Helix, strand and charge meet at the site treated here. The target is a HicB-like antitoxin domain-containing protein from the Patescibacteria group; antitoxins of this family typically neutralise a partner toxin. Its helices offer the greasy side chains Leu51, Phe52, Leu56 and Met59, but the acids Glu47, Glu58 and Glu64 stand among them, and a neighbouring strand adds Phe31 and Val32 beside the acidic Asp30. The chemical problem is to cover the greasy surface while giving the charged and polar groups suitable partners.

The target's sequence is: MVISKPSQIKLSVSITKQGKRYVAYSPALDFVTSGRSETEARKRFAEGVLLFLEGLEEMGTTEEVLKSLGWERERKQWQPPKIVSHSSMSLRIPVAV

The binder is a nanobody, a single antibody domain that makes most of its contacts through three loops, CDR1, CDR2 and CDR3. Residues are numbered sequentially along each chain, not by an antibody scheme. The first parent sequence is: EVQLVESGGGLVQPGGSLRLSCAASGRTSTINAVGWFRQAPGQEREFVALILMAHGRTDYSDSAKGRFTISRDNAKNTVYLQMNSLKPEDTGVYFCAAVAVTSERSVYWGQGTQVTVSS

Modelled complex:
Amino acid sequence: MVISKPSQIKLSVSITKQGKRYVAYSPALDFVTSGRSETEARKRFAEGVLLFLEGLEEMGTTEEVLKSLGWERERKQWQPPKIVSHSSMSLRIPVAV
Amino acid sequence: EVQLVESGGGLVQPGGSLRLSCAASGRTSTINAVGWFRQAPGQEREFVALILMAHGRTDYSDSAKGRFTISRDNAKNTVYLQMNSLKPEDTGVYFCAAVAVTSERSVYWGQGTQVTVSS
């Protein structure tokens, strides 16, 4: 029922190193997972997103949660929020307190 | 594996308040979302509130908005549901559920706590 046919979506993922762990984060889903390497974090991210979406469906909360995260439904498929740009910004930060 | 235990239910008069707790144990670092659900006799389980654990974003059902607040205490691995201005229609068994992304399953449910709103 939840995903009866394969569908493909593209999600932005950022991976940061936090101590000895690599943390993968999806802004579109507010979803986080981690691993002991970048490769492991990417694998857990891919598997974890599917489990996360299945969990929302099992709880009956898919529509409410995805709409509130900015997803839109088109022709029976959920589409993530549109990514307009990716960039970084150089900022001068005060000395640490 | 994750275990969830609800507490804080009871009998309360209309207009009263209760605070439910959902204590998590086990592999709690894998929890990405926690929700509260309720089931009245003869009805299907319905969504009440959910919190996304990365940044604390919350969502509420229409019946809960303005009266109920979901919150968390990460140090205690506990999620709360503060219920104010309770009505007889809020009567039911309240369950917490967690989305915990492990290799084997995605959702873990507690066993429920009874809330009864009656004169």

In its modelled complex, CDR3 residues Val99, Val101 and Val107 cover the target's helical patch around Phe52 and Met59. Framework residues Phe37 and Phe47 lie against target Thr61, and CDR2 reaches Asp30, Val65, Ser68 and Leu69. In CDR1, Asn32 sits by target Phe31 and Phe52.

Structures and binding outcomes alike are computed, the outcomes by scoring modelled interfaces, and nothing here is measured. Each mutant is compared with the parent sequence, meaning the best design so far, and replaces it only if predicted to bind better.

Problem. Is binding to the target preserved, improved, or reduced following alanine 33 to lysine in CDR1 together with threonine 102 to glycine in CDR3?

Solution. Reduced, and by a large margin, according to the prediction. In the parent sequence, Ala33 only grazes target Phe52, and Thr102 has no lasting contact. The mutant cannot be placed reliably on the target, so its contacts cannot be read. A long, charged lysine beside an aromatic ring may be part of the trouble. The parent sequence stands.

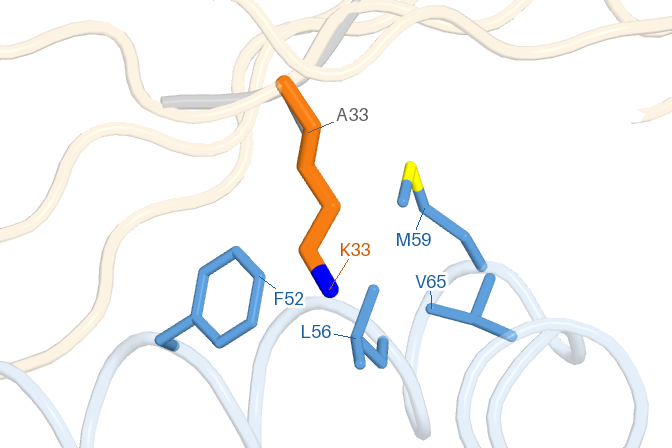
Alanine 33 to lysine, laid onto the parent's pose, near target Phe52, Leu56, Met59 and Val65; the old side chain is gray, the new one orange and the target's residues blue. These views use one predicted model apiece and draw its polar contacts as dashes; a bond that most other predictions lack is treated as absent in the text.

Problem. What would you expect if leucine 52 to tryptophan and alanine 54 to glycine, both in CDR2, were applied to the binder and then tested against the target?

Solution. Expect much weaker binding, by the computed ranking. The parent's Leu52 rests against target Asp30 and Leu69, and Ala54 also touches Asp30. No dependable placement emerges for the mutant, so the loss cannot be traced to particular contacts. Tryptophan's bulk may be too much for this spot. Neither substitution is kept.

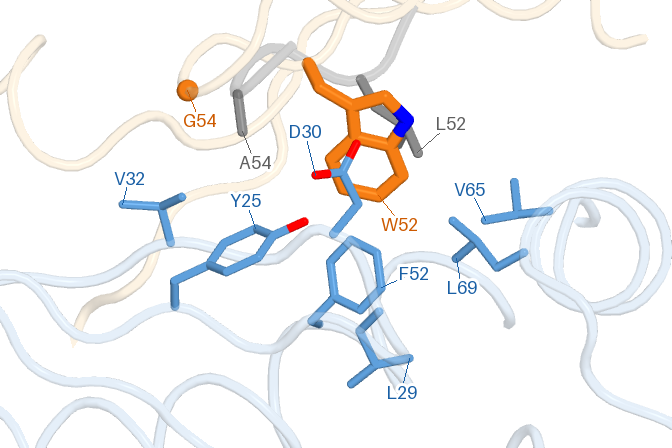
Leucine 52 to tryptophan and alanine 54 to glycine, with target Tyr25, Leu29, Asp30, Val32, Phe52, Val65 and Leu69.

Problem. Could leucine 50 to proline and arginine 57 to phenylalanine, again in CDR2, cost the binder some of its grip on the target?

Solution. Yes, the predicted grip loosens. Residue 50 still meets target Val65 as proline. Arg57, however, gives up its side-chain hydrogen bond to the backbone of target Ser68, while Phe57 keeps only the contact with Leu69. New contacts from Ala33 to Phe52 and from Asp59 to Ser68 do not make up the difference. The lost polar bond is a plausible cause, though the two substitutions are not separated. The parent sequence is unchanged.

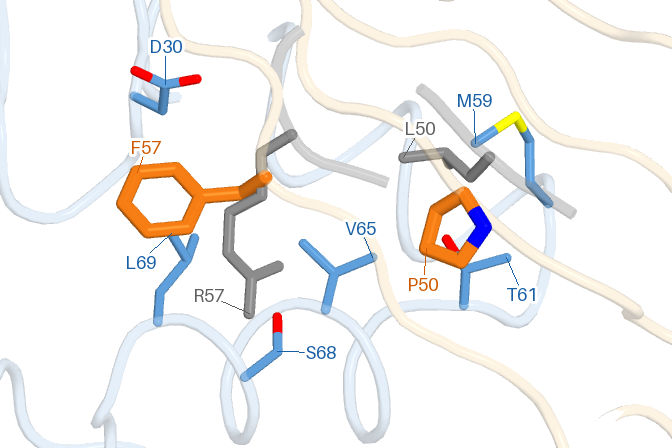
Leucine 50 to proline and arginine 57 to phenylalanine, with target Asp30, Met59, Thr61, Val65, Ser68 and Leu69.

Problem. When you have a moment, I would like to know how the mutant with alanine 54 to valine in CDR2, and valine 99 to phenylalanine and valine 101 to isoleucine in CDR3, compares with the parent sequence in its affinity for the target.

Solution. It is predicted to fall far short. In the parent, Ala54 touches target Asp30, Val99 sits on Phe52, Gly55 and Met59, and Val101 meets Phe31, Gly48, Leu51 and Phe52. All three new side chains are larger, and the model finds no trustworthy arrangement for them. Crowding is a reasonable inference, but no single substitution can be blamed. All three are dropped.

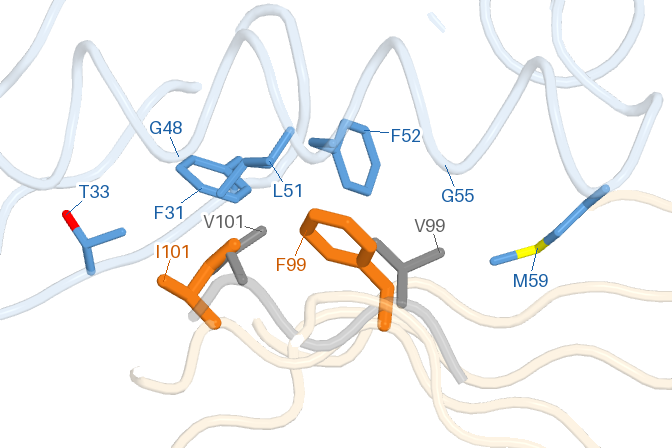
Valine 99 to phenylalanine and valine 101 to isoleucine, with target Phe31, Thr33, Gly48, Leu51, Phe52, Gly55 and Met59.

Problem. Is binding to the target preserved, improved, or reduced following serine 106 to tyrosine in CDR3, made alone?

Solution. Reduced, the prediction says. Ser106 merely brushes target Leu51, Glu54 and Gly55, whereas Tyr106 rests firmly on all three. Elsewhere, the binder's Asp59 loses its hydrogen bond to target Ser68. That loss may contribute, but the contacts do not fully explain why a fuller local fit scores worse. Serine stays.

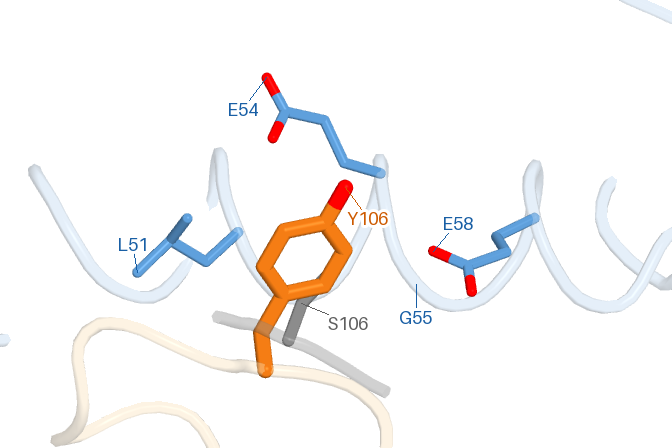
Serine 106 to tyrosine, with target Leu51, Glu54, Gly55 and Glu58.

Problem. What would you expect if aspartate 59 to glutamate in CDR2 and valine 107 to threonine in CDR3 were applied to the binder and then tested against the target?

Solution. Expect roughly unchanged binding, on the computed evidence. Glu59 keeps the hydrogen bond to target Ser68 and lies against it as well. Thr107 gives up Val107's contacts with Gly55 and Met59 but forms a hydrogen bond to Glu58. Perhaps the polar gain offsets the greasy loss. With no improvement predicted, the parent sequence keeps Asp59 and Val107.

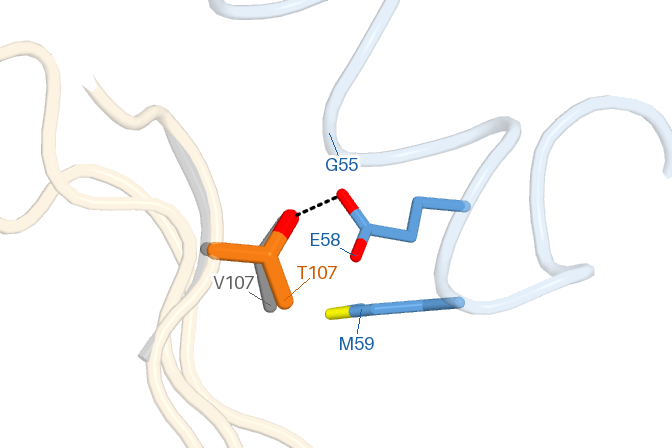
Valine 107 to threonine, with target Gly55, Glu58 and Met59.

Problem. Could asparagine 32 to arginine in CDR1, leucine 50 to isoleucine in CDR2 and valine 99 to phenylalanine in CDR3 cost the binder some of its grip on the target?

Solution. Yes, the grip is predicted to loosen greatly. Arg32 keeps its side-chain hydrogen bond to the backbone of target Val32 and its contact with Phe31, but leaves Phe52. Ile50 still meets Val65, and Phe99 even adds Leu56 to its neighbours. Meanwhile Asp59 loses its hydrogen bond to Ser68, and Val107 parts from Glu58. These changes seem too modest for so large a drop, so the contacts leave it largely unexplained. None of the three is adopted.

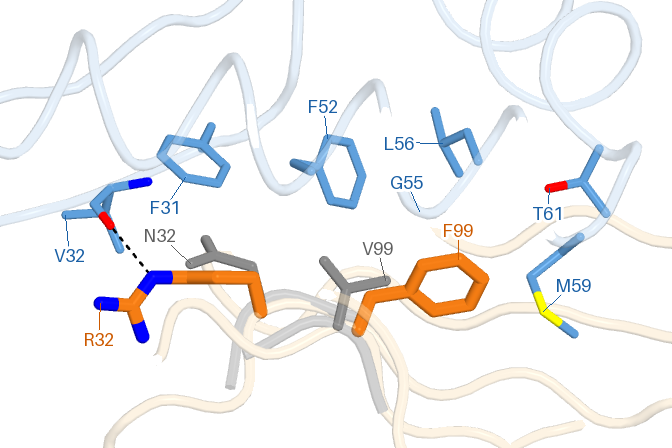
Asparagine 32 to arginine and valine 99 to phenylalanine, with target Phe31, Val32, Phe52, Gly55, Leu56, Met59 and Thr61.

Problem. When you have a moment, I would like to know how the mutant with asparagine 32 to lysine in CDR1, and alanine 54 to glycine and histidine 55 to arginine in CDR2, compares with the parent sequence in its affinity for the target.

Solution. It is predicted to outperform the parent. Lys32 retains everything Asn32 did: contact with target Phe31 and Phe52, and a side-chain hydrogen bond to the backbone of Val32. The main change is at target Asp30, where residues 54 to 57 of the binder now all form hydrogen bonds through their backbones. Arg55 still rests on Tyr25, though His55's hydrogen bond to that residue is gone, as is Asp59's to Ser68. Added positive charge near Asp30 may help, but the three substitutions share the credit. All three enter the parent sequence.

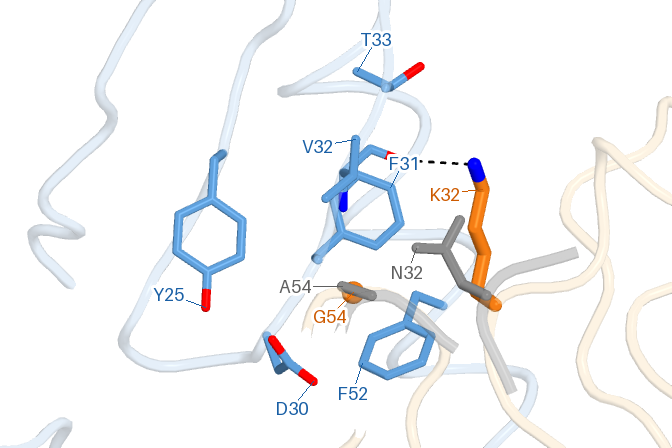
Asparagine 32 to lysine and alanine 54 to glycine, with target Tyr25, Asp30, Phe31, Val32, Thr33 and Phe52.

Problem. Is binding to the target preserved, improved, or reduced following aspartate 59 to histidine in CDR2 and valine 99 to glutamate in CDR3?

Solution. Reduced, as predicted. Asp59 now sits near target Glu64, a like charge. His59 meets Val65, Ser68 and Leu69 and forms a hydrogen bond to Ser68. Glu99 keeps Val99's neighbours, Phe52, Gly55 and Met59, and bonds to the backbone of Gly55, while the binder's Arg105 gains a salt bridge with Glu58. Despite these gains the mutant loses, perhaps because a charged glutamate suits greasy surroundings poorly. The parent sequence remains.

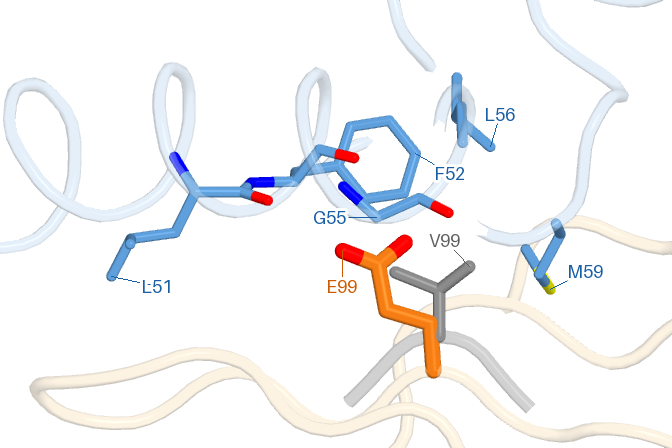
Valine 99 to glutamate, with target Leu51, Phe52, Gly55, Leu56 and Met59.

Problem. What would you expect if leucine 50 to valine, glycine 54 to serine and arginine 57 to serine, all in CDR2, were applied to the binder and then tested against the target?

Solution. Expect weaker binding, by prediction. Val50 keeps target Val65 but loses Thr61. Ser54 still bonds to Asp30. Arg57 had held Asp30, Leu69 and the backbone of Ser68; Ser57 only skims the first two. Shortening that side chain probably costs reach, though the trio is not separated. Leu50, Gly54 and Arg57 are retained.

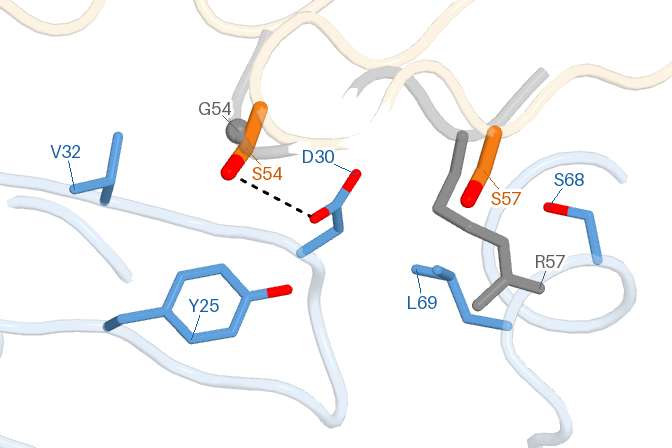
Glycine 54 to serine and arginine 57 to serine, with target Tyr25, Asp30, Val32, Ser68 and Leu69.

Problem. Could leucine 52 to tyrosine and arginine 55 to leucine in CDR2, with threonine 102 to isoleucine in CDR3, cost the binder some of its grip on the target?

Solution. Yes, and the predicted loss is large. Tyr52 touches the same target residues as Leu52: Asp30, Phe52, Val65 and Leu69. Leu55 keeps Tyr25 and the backbone hydrogen bond to Asp30, but brings no positive charge. Ile102 makes no lasting contact. Gly54 loses its backbone hydrogen bond to Asp30, and Leu50 leaves Thr61. Weaker engagement of Asp30 may matter, yet it hardly accounts for the whole drop. The parent sequence stays.

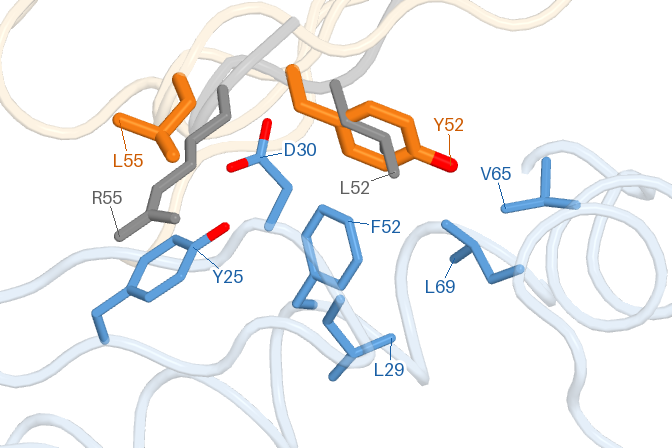
Leucine 52 to tyrosine and arginine 55 to leucine, with target Tyr25, Leu29, Asp30, Phe52, Val65 and Leu69.

Problem. When you have a moment, I would like to know how the mutant with glycine 54 to alanine in CDR2, and valine 99 to isoleucine and serine 106 to proline in CDR3, compares with the parent sequence in its affinity for the target.

Solution. It is predicted to fall far short. In the parent, Gly54 shares a backbone-to-backbone hydrogen bond with target Asp30, Val99 covers Phe52, Gly55 and Met59, and Ser106 lightly touches Leu51, Gly55 and Glu58. The mutant's position on the target is too uncertain to interpret. Proline's rigidity may disturb CDR3, but that is only an inference. Nothing carries over.

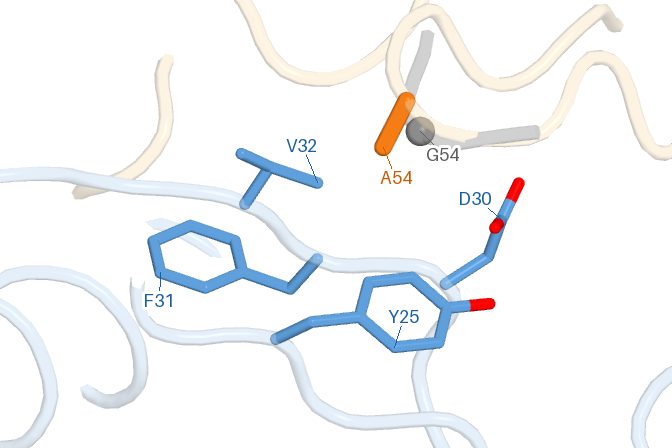
Glycine 54 to alanine, laid onto the parent's pose, with target Tyr25, Asp30, Phe31 and Val32.

Problem. Is binding to the target preserved, improved, or reduced following threonine 58 to valine and aspartate 59 to valine, side by side in CDR2?

Solution. Improved, in the computed comparison. Val58 barely reaches target Ser68, where Thr58 has no steady contact. Val59 lies against Glu64, Val65 and Ser68, replacing an acid that sits near Glu64's like charge. Arg105 also gains a salt bridge with Glu58, while Val99 loses Phe52. Relief of repulsion at position 59 is the likeliest reason, though the pair is tested only together. Both valines join the parent sequence.

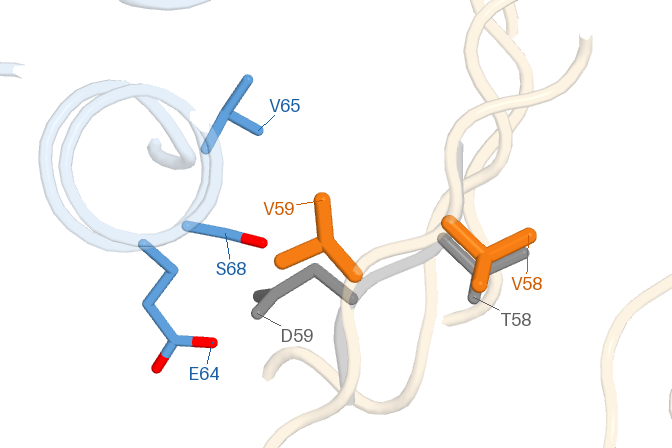
Threonine 58 to valine and aspartate 59 to valine, with target Glu64, Val65 and Ser68.

Problem. What would you expect if glycine 54 to asparagine, a lone substitution in CDR2, were applied to the binder and then tested against the target?

Solution. Expect roughly unchanged binding, if the prediction holds. Gly54's backbone hydrogen bond to target Asp30 gives way to one from the asparagine side chain, which also lies against Asp30 and Val32. Arg55 shifts from Tyr25 to Asp30 and gives up its own backbone bond there. One polar link seems to stand in for another. The parent sequence keeps glycine.

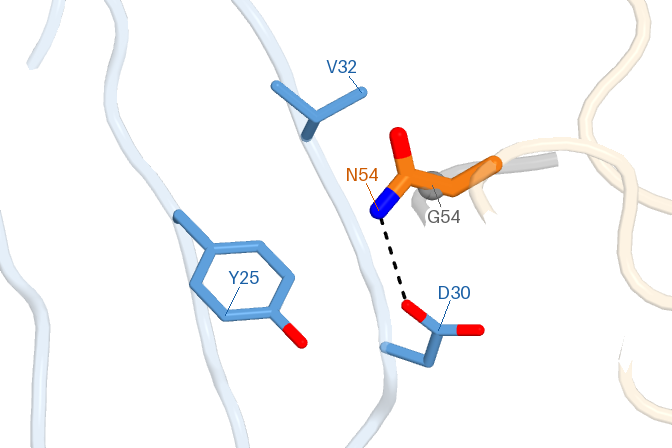
Glycine 54 to asparagine, with target Tyr25, Asp30 and Val32.

Problem. Could glycine 54 to proline in CDR2, with valine 99 to threonine and threonine 102 to serine in CDR3, cost the binder some of its grip on the target?

Solution. Yes, a looser grip is predicted. Pro54 meets target Val32 but no longer bonds to Asp30, and the backbone bonds from Arg55 and Gly56 to Asp30 vanish too. Thr99 keeps Gly55 and Met59, and Ser102 brushes Leu51 just as Thr102 does. The loss of hydrogen bonds at Asp30 is the clearest candidate cause. All three substitutions are set aside.

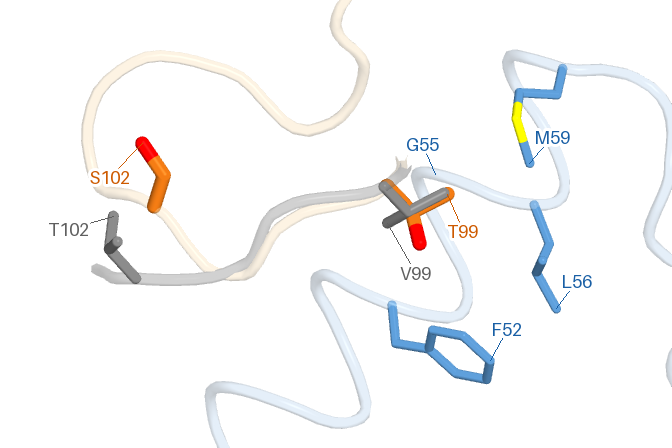
Valine 99 to threonine and threonine 102 to serine, with target Phe52, Gly55, Leu56 and Met59.

Problem. When you have a moment, I would like to know how the mutant with leucine 50 to histidine and arginine 57 to proline in CDR2, and alanine 97 to valine at the start of CDR3, compares with the parent sequence in its affinity for the target.

Solution. It falls far short, by prediction. His50 exchanges target Thr61 for Met59 and keeps Val65. Val97 rests more fully on Met59 than Ala97 does. But Pro57 loses Arg57's bonds to Asp30 and to the backbone of Ser68, leaving a faint touch on Leu69, and Gly54 loses its bond to Asp30. Missing polar contacts probably contribute, with no way to apportion blame. The parent sequence is unaltered.

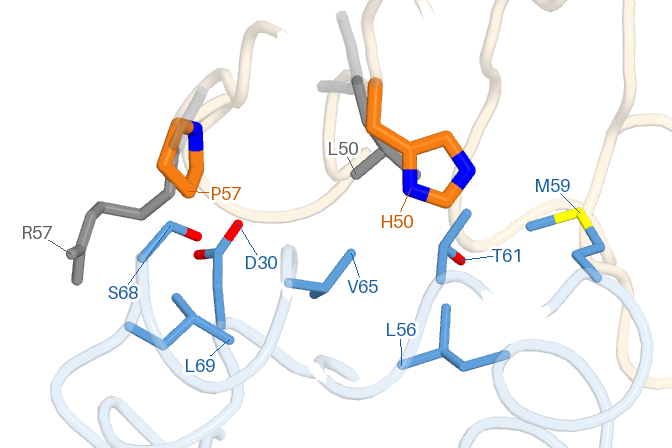
Leucine 50 to histidine and arginine 57 to proline, with target Asp30, Leu56, Met59, Thr61, Val65, Ser68 and Leu69.

Problem. Is binding to the target preserved, improved, or reduced following lysine 32 to tyrosine in CDR1, valine 59 to aspartate in CDR2 and glutamate 104 to proline in CDR3?

Solution. Reduced, with a large predicted drop. The parent's Lys32 holds target Phe31, Phe52 and the backbone of Val32; Val59 covers Glu64, Val65 and Ser68; Glu104 just grazes Leu51. The model gives no reliable view of the mutant's interface. Returning an acid to the neighbourhood of Glu64 could hurt, but the trio cannot be untangled. None is kept.

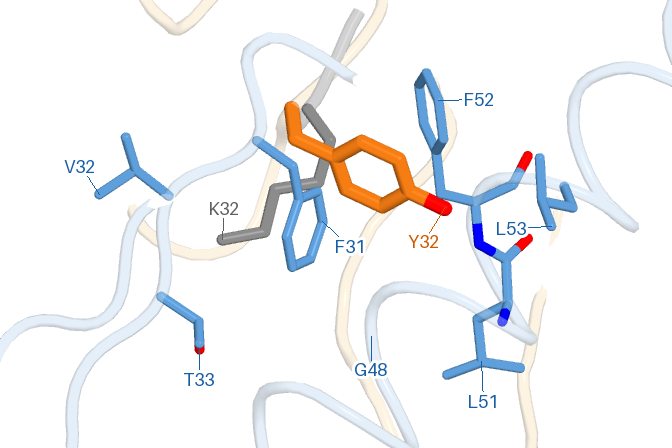
Lysine 32 to tyrosine, with target Phe31, Val32, Thr33, Gly48, Leu51, Phe52 and Leu53.

Problem. What would you expect if lysine 32 to arginine in CDR1, glycine 56 to histidine in CDR2 and arginine 105 to tyrosine in CDR3 were applied to the binder and then tested against the target?

Solution. Expect roughly unchanged binding, the computation suggests. Arg32 reproduces every contact of Lys32, and His56 keeps the backbone hydrogen bond to target Asp30. Tyr105 trades salt bridges with Glu54 and Glu58 for a hydrogen bond to Glu58 and broader contact that includes Gly55. Here contact area may compensate for lost charge pairing. The parent sequence stays as it is.

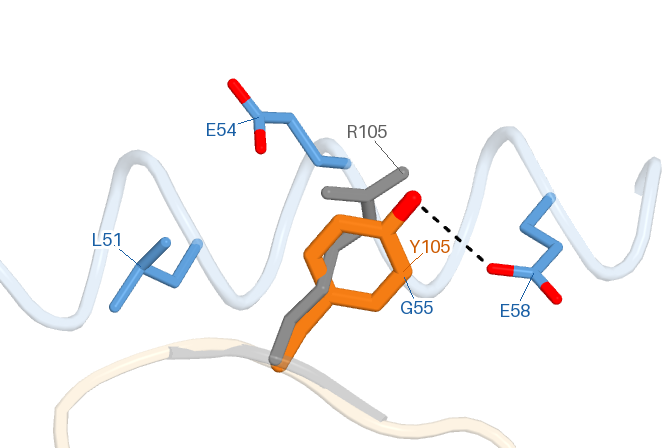
Arginine 105 to tyrosine, with target Leu51, Glu54, Gly55 and Glu58.

Problem. Could threonine 102 to phenylalanine in CDR3, made alone, cost the binder some of its grip on the target?

Solution. No, the predicted grip tightens. Thr102 hardly meets target Leu51, whereas Phe102 lies across Arg44, Glu47, Gly48 and Leu51. Val99 gains Phe52 and Leu56, and Val101 gains Phe31 while leaving Gly48. Arg105 withdraws from Leu51 and Glu54, a smaller price. The large aromatic side chain probably covers surface that threonine leaves open, and as the only substitution it earns the credit. Phe102 enters the parent sequence.

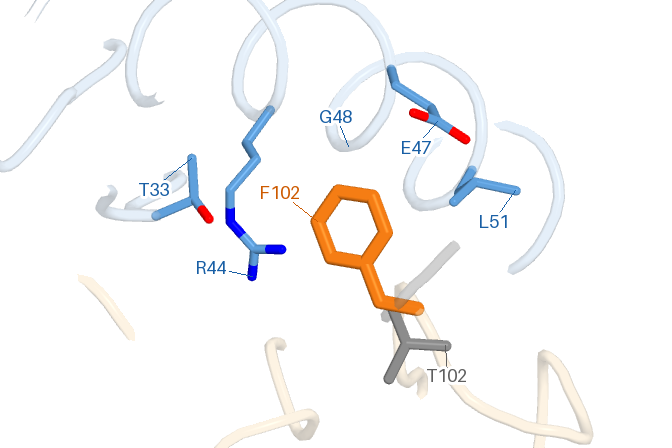
Threonine 102 to phenylalanine, with target Thr33, Arg44, Glu47, Gly48 and Leu51.

This mutant is the overall best. It carries Lys32, Gly54, Arg55, Val58, Val59 and Phe102, and is predicted to bind far better than the starting design, through an interface modelled with confidence. Its sequence is: EVQLVESGGGLVQPGGSLRLSCAASGRTSTIKAVGWFRQAPGQEREFVALILMGRGRVVYSDSAKGRFTISRDNAKNTVYLQMNSLKPEDTGVYFCAAVAVFSERSVYWGQGTQVTVSS

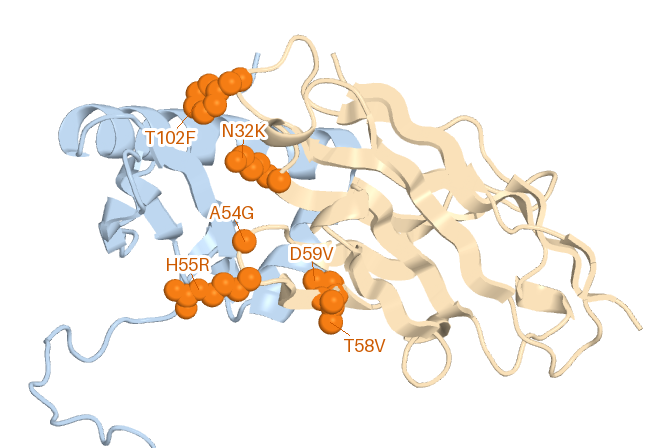
The whole final complex, target pale blue and binder pale orange, with the side chains that differ from the start as orange spheres.

What does this target want from a binder? The predictions favor a greasy CDR3 over the helical patch. Valine suits position 99: phenylalanine, isoleucine, threonine and glutamate there all appear in losing mutants, though always with other substitutions. Val101 and Val107 complete the cover, and threonine at 107 is tolerated in one pair. Position 102 gives the clearest lesson, since phenylalanine helps there on its own. Filling space is not enough by itself, however: tyrosine 106, also tested alone, is predicted to hurt.

In CDR2, Asp30 of the target wants hydrogen bonds. Glycine at 54 supplies one through its backbone, and asparagine does about as well through its side chain, while proline appears only in a weaker mutant. Arg57 is worth keeping, since phenylalanine, serine and proline all lose its bond to Ser68, again in mixed company. Leucine at 50 and 52 has no better replacement among those tried. At 59, beside Glu64, valine is favored over aspartate, with the caution that it arrives together with Val58.

In CDR1, a lysine at 32 serves well. Arginine matches it in one combination but appears in a poor one earlier, so the choice is less settled. Phe37 and Phe47 hold their contacts throughout but are never varied. Best avoided, on this evidence, are an acid at 99, a short or rigid residue at 57, and bulk added where the fit is already close. Whether any of these designs truly binds remains unknown.